# Reshaping a minibinder for an ASCH domain protein

The target was an ASCH domain-containing protein from Halobacteria.

Target sequence: MTPSVDEFWSAFLDGVPDESAPDGYDNVFSFGDSPELADELGALVVAGEKTATAEARWTFEAEGERAPAPGDYSVVLDGSGDPLCVVETVEVRVVPFDEVDEAFARDEGEGYESVEEWREDHWQYFSRTLSAHDRSPTERMPVVCERFRVVYDGH

Starting minibinder sequence: GYRAGIMGQFIWQVLQAKNREEIEQVWEDTLELKEKNYAGAKNAISLEKLLEEERKLIDKVDEELKKQ

Co-folded model of the target and the binder:
Amino acid sequence: MTPSVDEFWSAFLDGVPDESAPDGYDNVFSFGDSPELADELGALVVAGEKTATAEARWTFEAEGERAPAPGDYSVVLDGSGDPLCVVETVEVRVVPFDEVDEAFARDEGEGYESVEEWREDHWQYFSRTLSAHDRSPTERMPVVCERFRVVYDGH
Amino acid sequence: GYRAGIMGQFIWQVLQAKNREEIEQVWEDTLELKEKNYAGAKNAISLEKLLEEERKLIDKVDEELKKQ
Repeated sequence: MTPSVDEFWSAFLDGVPDESAPDGYDNVFSFGDSPELADELGALVVAGEKTATAEARWTFEAEGERAPAPGDYSVVLDGSGDPLCVVETVEVRVVPFDEVDEAFARDEGEGYESVEEWREDHWQYFSRTLSAHDRSPTERMPVVCERFRVVYDGH
Repeated sequence: GYRAGIMGQFIWQVLQAKNREEIEQVWEDTLELKEKNYAGAKNAISLEKLLEEERKLIDKVDEELKKQ
């Protein structure tokens, strides 16, 4: 039986000293735009290989969600919608798409050998996800570049 | 990579639906999850607003499927 998000969060808090305990989780999300990607990218996060993620600022705006901020805690879901891990946001930068740099692409942990490869992949991703909101990617669109660390993986 | 918030997870499941029945199944399958798991996040939009936006998406996708 898999825990709910609240049960998973409570289990995380059991291992945190009271004086350090955050007062609640800020976000719940999964990686990617399919159950298969959520499983794949989530596994990279739990393994410590993926420590960054990028999302169009326009998507946060269109969906009414606040962009992440340093110190946010998020419960990450797997492709089945079950809680996978808790991450803490450690850095957020908003940059134009064409200014995302190689260091960030590397920290994504998805095997990009160059920022150009990252841009090709993310152009395709943003084309899919922005179309739901009647938008298309542009070279100057604002991208929310988030770095995070795993603070709980269910053990 | 990419991240999908609470509405984004609904979007990518609905976009895979082949007919209205499948759209309604996604709605039913995700409703309890939204009410129990996502409404607790401090940055979550209200459930009422979320369901309103999801209804608009359902109507859009259903209309597109009818063109096929």

All structures and binding changes described here are computational predictions, not experimental observations.

## The binder's N-terminal loop and first helix

In round 1, Ala4Thr + Gly40Leu was predicted to diminish binding. The binder's Ala4 had shared a backbone hydrogen bond with target Ser30, while its Gly40 only grazed target Tyr25. Both replacements added bulk to loops, but the variant could not be placed reliably, leaving the cause unclear. The starting design remained the current lead.

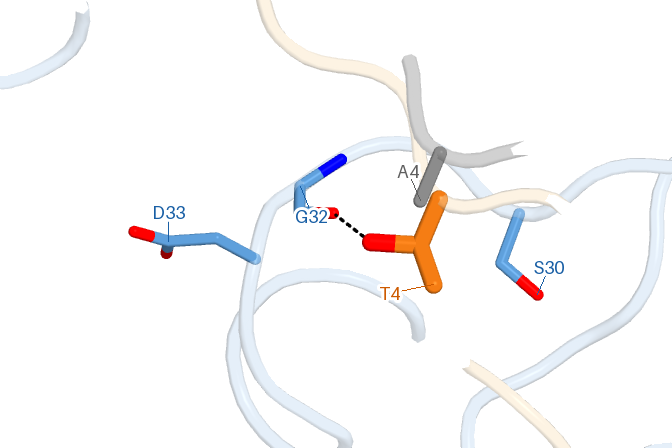
Ala4Thr beside target Ser30, Gly32 and Asp33, with the old side chain gray, the new one orange and target residues blue. The close-ups each come from a single predicted structure, whose polar contacts are dashed; a bond that most other predictions lack is treated as absent in the text.

Trp12Ala, in round 2, left predicted binding about the same and was not kept. In the first helix, tryptophan had rested against target Asp33 and Ser34. Alanine still reached Asp33, although binder Ile11 lost contact with target Ala132. The large ring apparently contributed little on this polar patch.

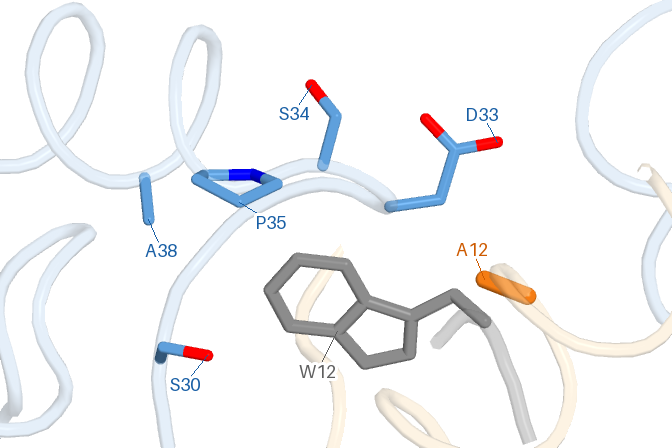
Trp12Ala near target Asp33, Ser34 and Pro35.

## The two contact loops

Round 3 brought Gln9Arg + Asn43Lys, which was predicted to boost binding greatly and became the current lead. Gln9, in the first helix, had only brushed target Ser30; arginine also skimmed Asp33 and the stretch from Asp78 to Gly81, an acidic neighborhood that may welcome positive charge. In the loop after the second helix, Lys43 kept the backbone bond to target Asp26 but traded hydrogen bonds with Asn27 and Arg66 for a salt bridge to Asp72. This round alone could not apportion the credit.

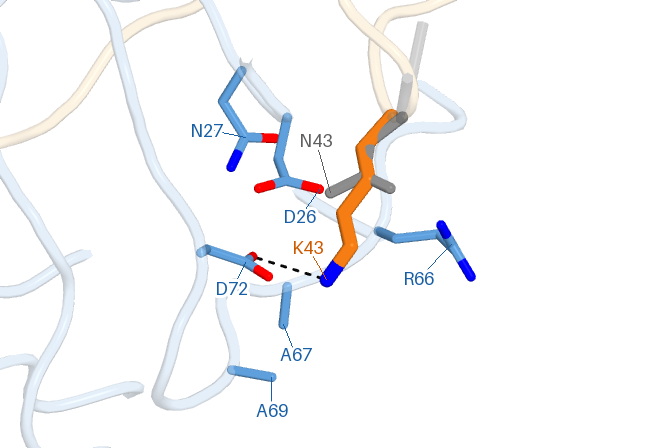
Asn43Lys among target Asp26, Asn27, Arg66 and Asp72.

Predicted binding diminished with Tyr2Leu + Lys36Asn in round 4, so the pair was dropped. Binder Tyr2 had nestled among target Gly32, Leu37, Leu41, His122 and Tyr125, whereas leucine lay against Tyr125, Phe126 and Thr129. In the second helix, Lys36 had touched target Ser4 and paired with Asp82; neutral asparagine found no lasting partner. Losing either the ring or the charge could have been responsible.

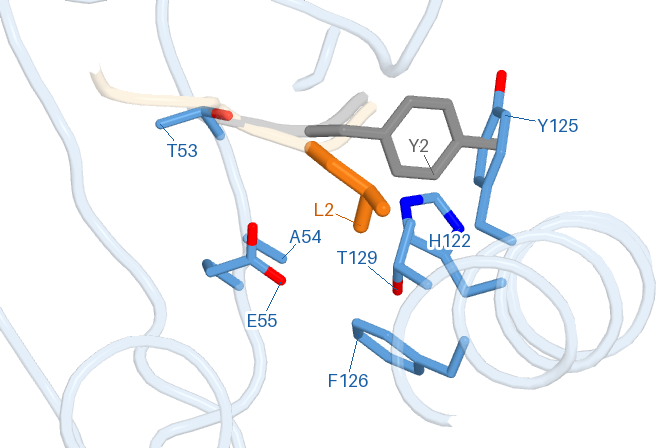
Tyr2Leu with target His122, Tyr125, Phe126 and Thr129.

## The second helix

Round 5's Asn37Ala was predicted to diminish binding sharply and was discarded. Binder Asn37 had sat against target Val5 and hydrogen-bonded to the backbones of Val5 and Gly81. Alanine, whose methyl group cannot make such bonds, touched target Val28 instead. The amide probably served to fasten this helix in place.

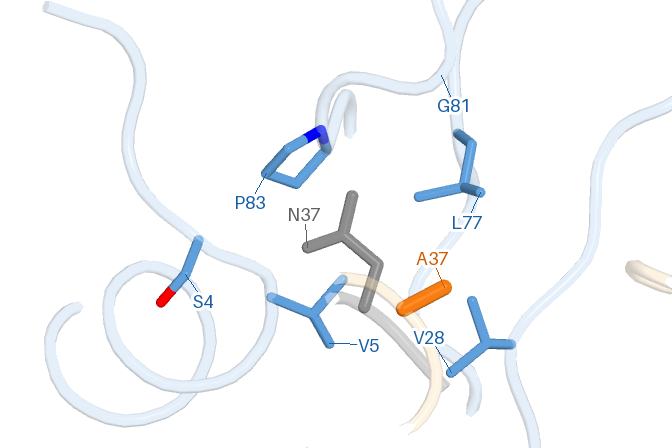
Asn37Ala near target Val5, Val28 and Gly81.

## The loops and their neighboring helices

In round 6, Tyr2Arg + Lys42Arg diminished modelled binding, and the current lead stood. The binder's Arg2 stayed against target Gly32 and Tyr125 but lacked tyrosine's contacts with Leu37, Leu41 and His122. Its Arg42 preserved lysine's salt bridge to target Asp26 and backbone bonds to Tyr25 and Asp26. That made position 2 the likelier cause, though neither replacement was tested alone.

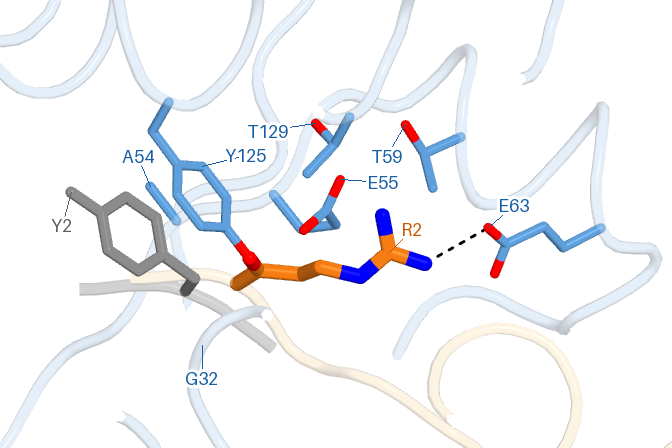
Tyr2Arg beside target Gly32 and Tyr125.

Ala41Glu was predicted to diminish binding severely in round 7 and went no further. This loop alanine had fitted against target Tyr25 and Asn27. No dependable structure emerged for the variant, so crowding, or repulsion from nearby target Asp26, could only be suspected.

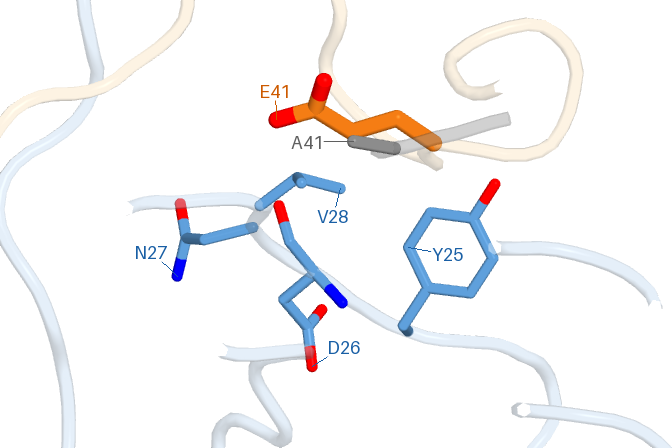
Ala41Glu alongside target Tyr25, Asp26 and Asn27.

Round 8 tried Met7Phe, which greatly diminished predicted binding and was set aside. Methionine in the first helix had leaned on target Glu63, and phenylalanine reached both Glu63 and His133. Meanwhile, binder Arg3 lost its backbone hydrogen bond to target Glu55 and its contact with Pro68. The rigid ring may have gained its extra contact by disturbing the N-terminal loop.

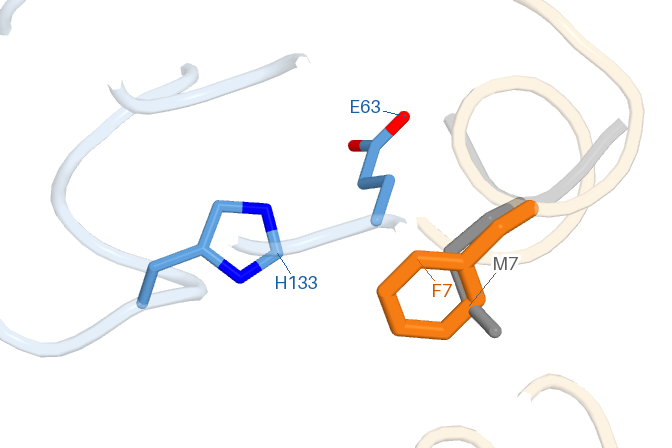
Met7Phe with target Glu63 and His133.

With Asn37Gly in round 9, computed binding diminished steeply, leaving the current lead unchanged. Glycine's backbone bonded to target Tyr25, but the hydrogen bonds to Val5 and Gly81 were gone. As with alanine, the missing amide seemed the simplest explanation, and glycine's flexibility may also have loosened the helix.

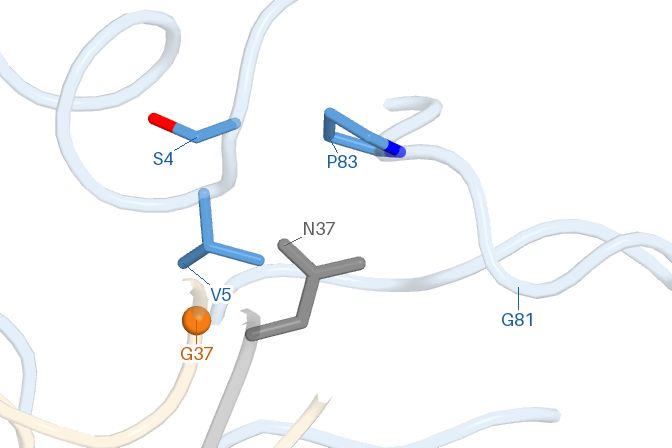
Asn37Gly near target Val5 and Gly81.

Lys43Asn, round 10's return to the original residue, was predicted to boost binding and became the current lead. Asparagine gave up the salt bridge to target Asp72, kept the backbone bond to Asp26 and recovered the hydrogen bond to Asn27. A short amide apparently suited this loop better than a long, charged chain. The design now differed from the start only by Gln9Arg, so that replacement accounted for round 3's gain, although its light contacts hardly explained the size.

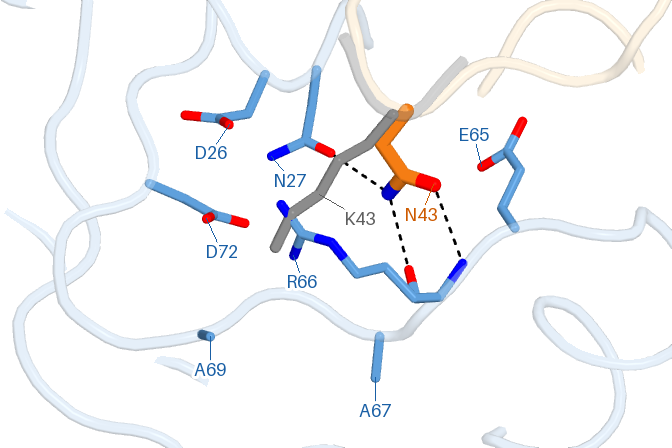
Lys43Asn among target Asp26, Asn27, Arg66 and Asp72.

In round 11, Ile11Ser + Asn43Val was predicted to diminish binding heavily and was not retained. Binder Ile11 had contacted target Ala132, while binder Asn43 had bonded to target Asp26 and Asn27. Serine offered less nonpolar surface, and valine had no side-chain hydrogen bonds to give. Without a trustworthy placement of the variant, neither could be singled out.

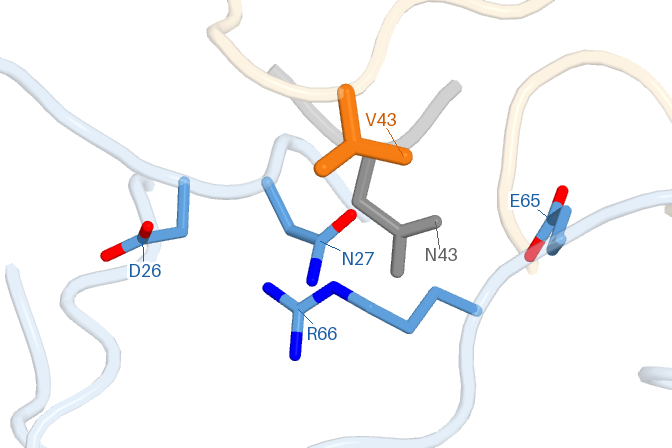
Asn43Val beside target Asp26, Asn27 and Arg66.

## The second and third helices

Leu57Phe boosted predicted binding in round 12 and joined Gln9Arg in the current lead. Leucine in the third helix had scarcely reached target Ala132, whereas the larger phenylalanine settled against it. In the binder's first helix, Ile11 gained contact with target Thr129, and Leu15 with target Arg128. The ring plausibly filled a gap and helped both helices sit against this target helix.

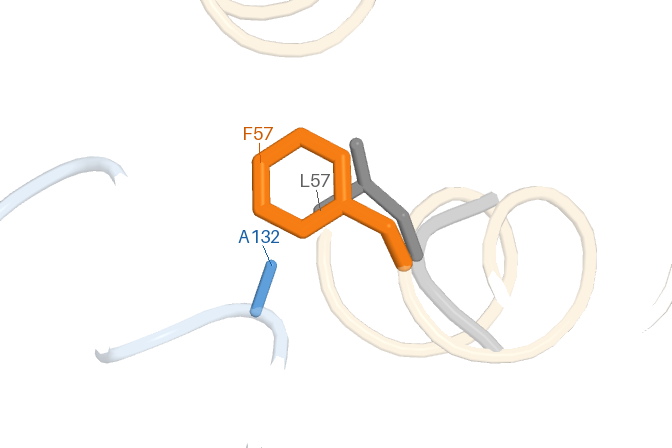
Leu57Phe next to target Ala132.

Round 13's Lys36Leu was expected to diminish binding greatly, and lysine stayed. Its salt bridge to target Asp82 gave way to a glancing contact between leucine and target Tyr25. This single replacement suggested that the charge pair mattered, consistent with round 4, where it had also disappeared.

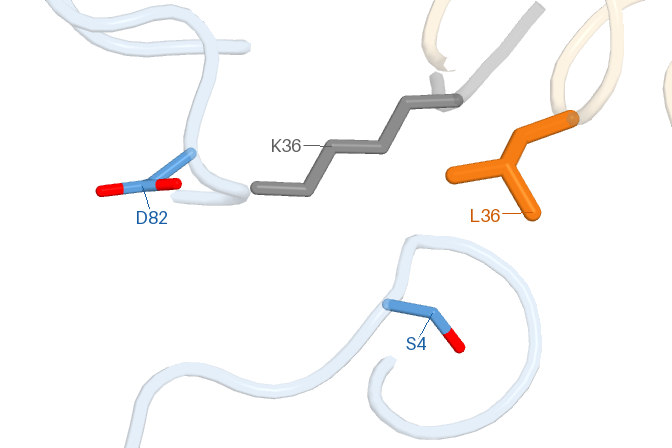
Lys36Leu with target Ser4 and Asp82.

Asn37Ala returned in round 14, now on the updated lead, and again sharply diminished predicted binding. Alanine lost the bonds to target Val5 and Gly81 and only grazed Val28. The intervening gains evidently had not made the asparagine dispensable, so it remained.

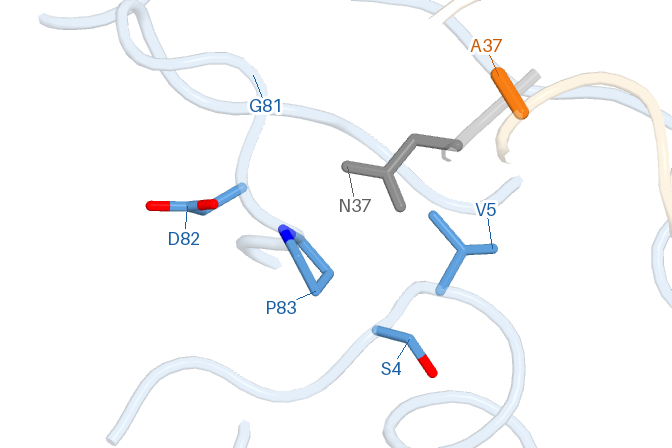
Asn37Ala beside target Val5, Gly81 and Asp82.

In round 15, Lys49Leu made no appreciable difference to predicted binding and was not adopted. Both side chains lay against target Glu63 from the third helix. Unlike binder Lys36, this lysine had formed no salt bridge, which may be why its charge was expendable.

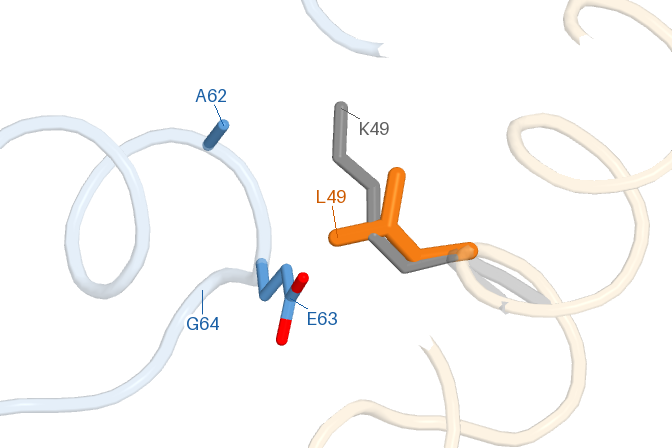
Lys49Leu near target Ala62, Glu63 and Gly64.

## Around the binder's N-terminus

Ala4Val, in round 16, was predicted to diminish binding strongly and was dropped. Valine kept the backbone bond to target Ser30 but touched Gly32 instead of Asp33. Binder Arg3 lost its backbone bond to target Ala54, and binder Ile11 and Leu15 lost their contacts with target Thr129 and Arg128. A branched side chain here may have displaced the loop and adjoining helix, which would also fit threonine in round 1.

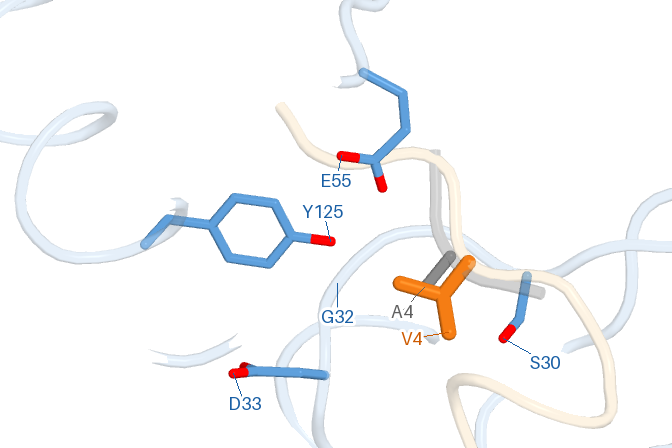
Ala4Val among target Ser30, Gly32 and Asp33.

Round 17 combined Gly1Ser + Asn37Leu, which greatly diminished modelled binding and was not carried forward. Serine retained glycine's backbone bonds to target Thr53, Ala54, Glu108 and Glu110, adding a bond to His122 and contact with Leu41. The binder's new leucine touched target Val28 and lost asparagine's bonds to Val5 and Gly81. Earlier rounds pointed toward position 37 as the cause, but serine's own effect remained unknown.

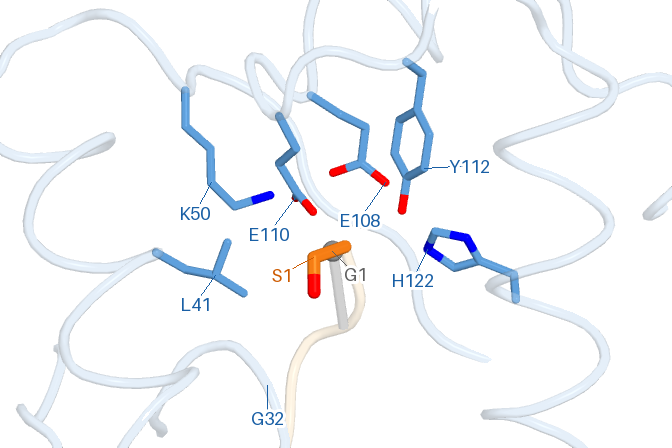
Gly1Ser with target Leu41, Glu108, Glu110 and His122.

## The whole interface

The best design carried Gln9Arg + Leu57Phe, together predicted to boost binding greatly over the start.

Its sequence: GYRAGIMGRFIWQVLQAKNREEIEQVWEDTLELKEKNYAGAKNAISLEKLLEEERKFIDKVDEELKKQ

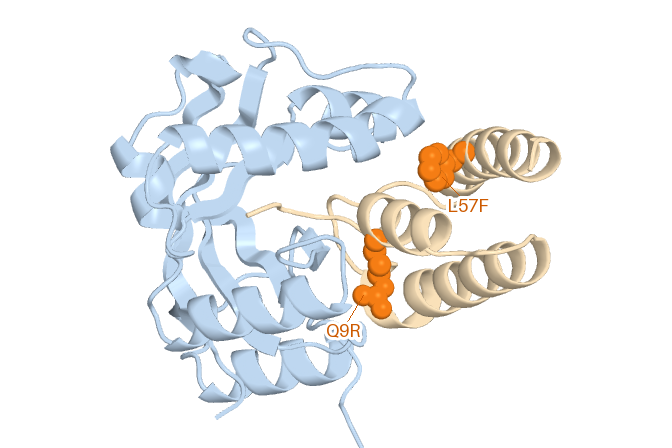
The final complex, with the target pale blue, the binder pale orange and the Gln9Arg and Leu57Phe side chains as orange spheres.

The predictions favored a closely fitted N-terminal loop on the binder: Gly1 bonding through its backbone, an aromatic Tyr2 against target His122 and Tyr125, Arg3 paired with target Glu146, and a small Ala4. In the other loop, they favored a small residue at 41, a positive one at 42 facing target Asp23 and Asp26, and asparagine over lysine at 43. Support for positions 1, 2, 3 and 42 came mainly from contacts, since none was changed alone.

On the binder's helices, the predictions favored arginine at 9 near the target's acidic loops, lysine at 36 for target Asp82, asparagine at 37 for the backbone of target Val5 and Gly81, and phenylalanine at 57 against target Ala132. Positions 12 and 49 tolerated the replacements tried. The changes predicted to be worth avoiding were branching at 4, a bulky ring at 7, glutamate at 41, and removal of the charge at 36 or the amide at 37.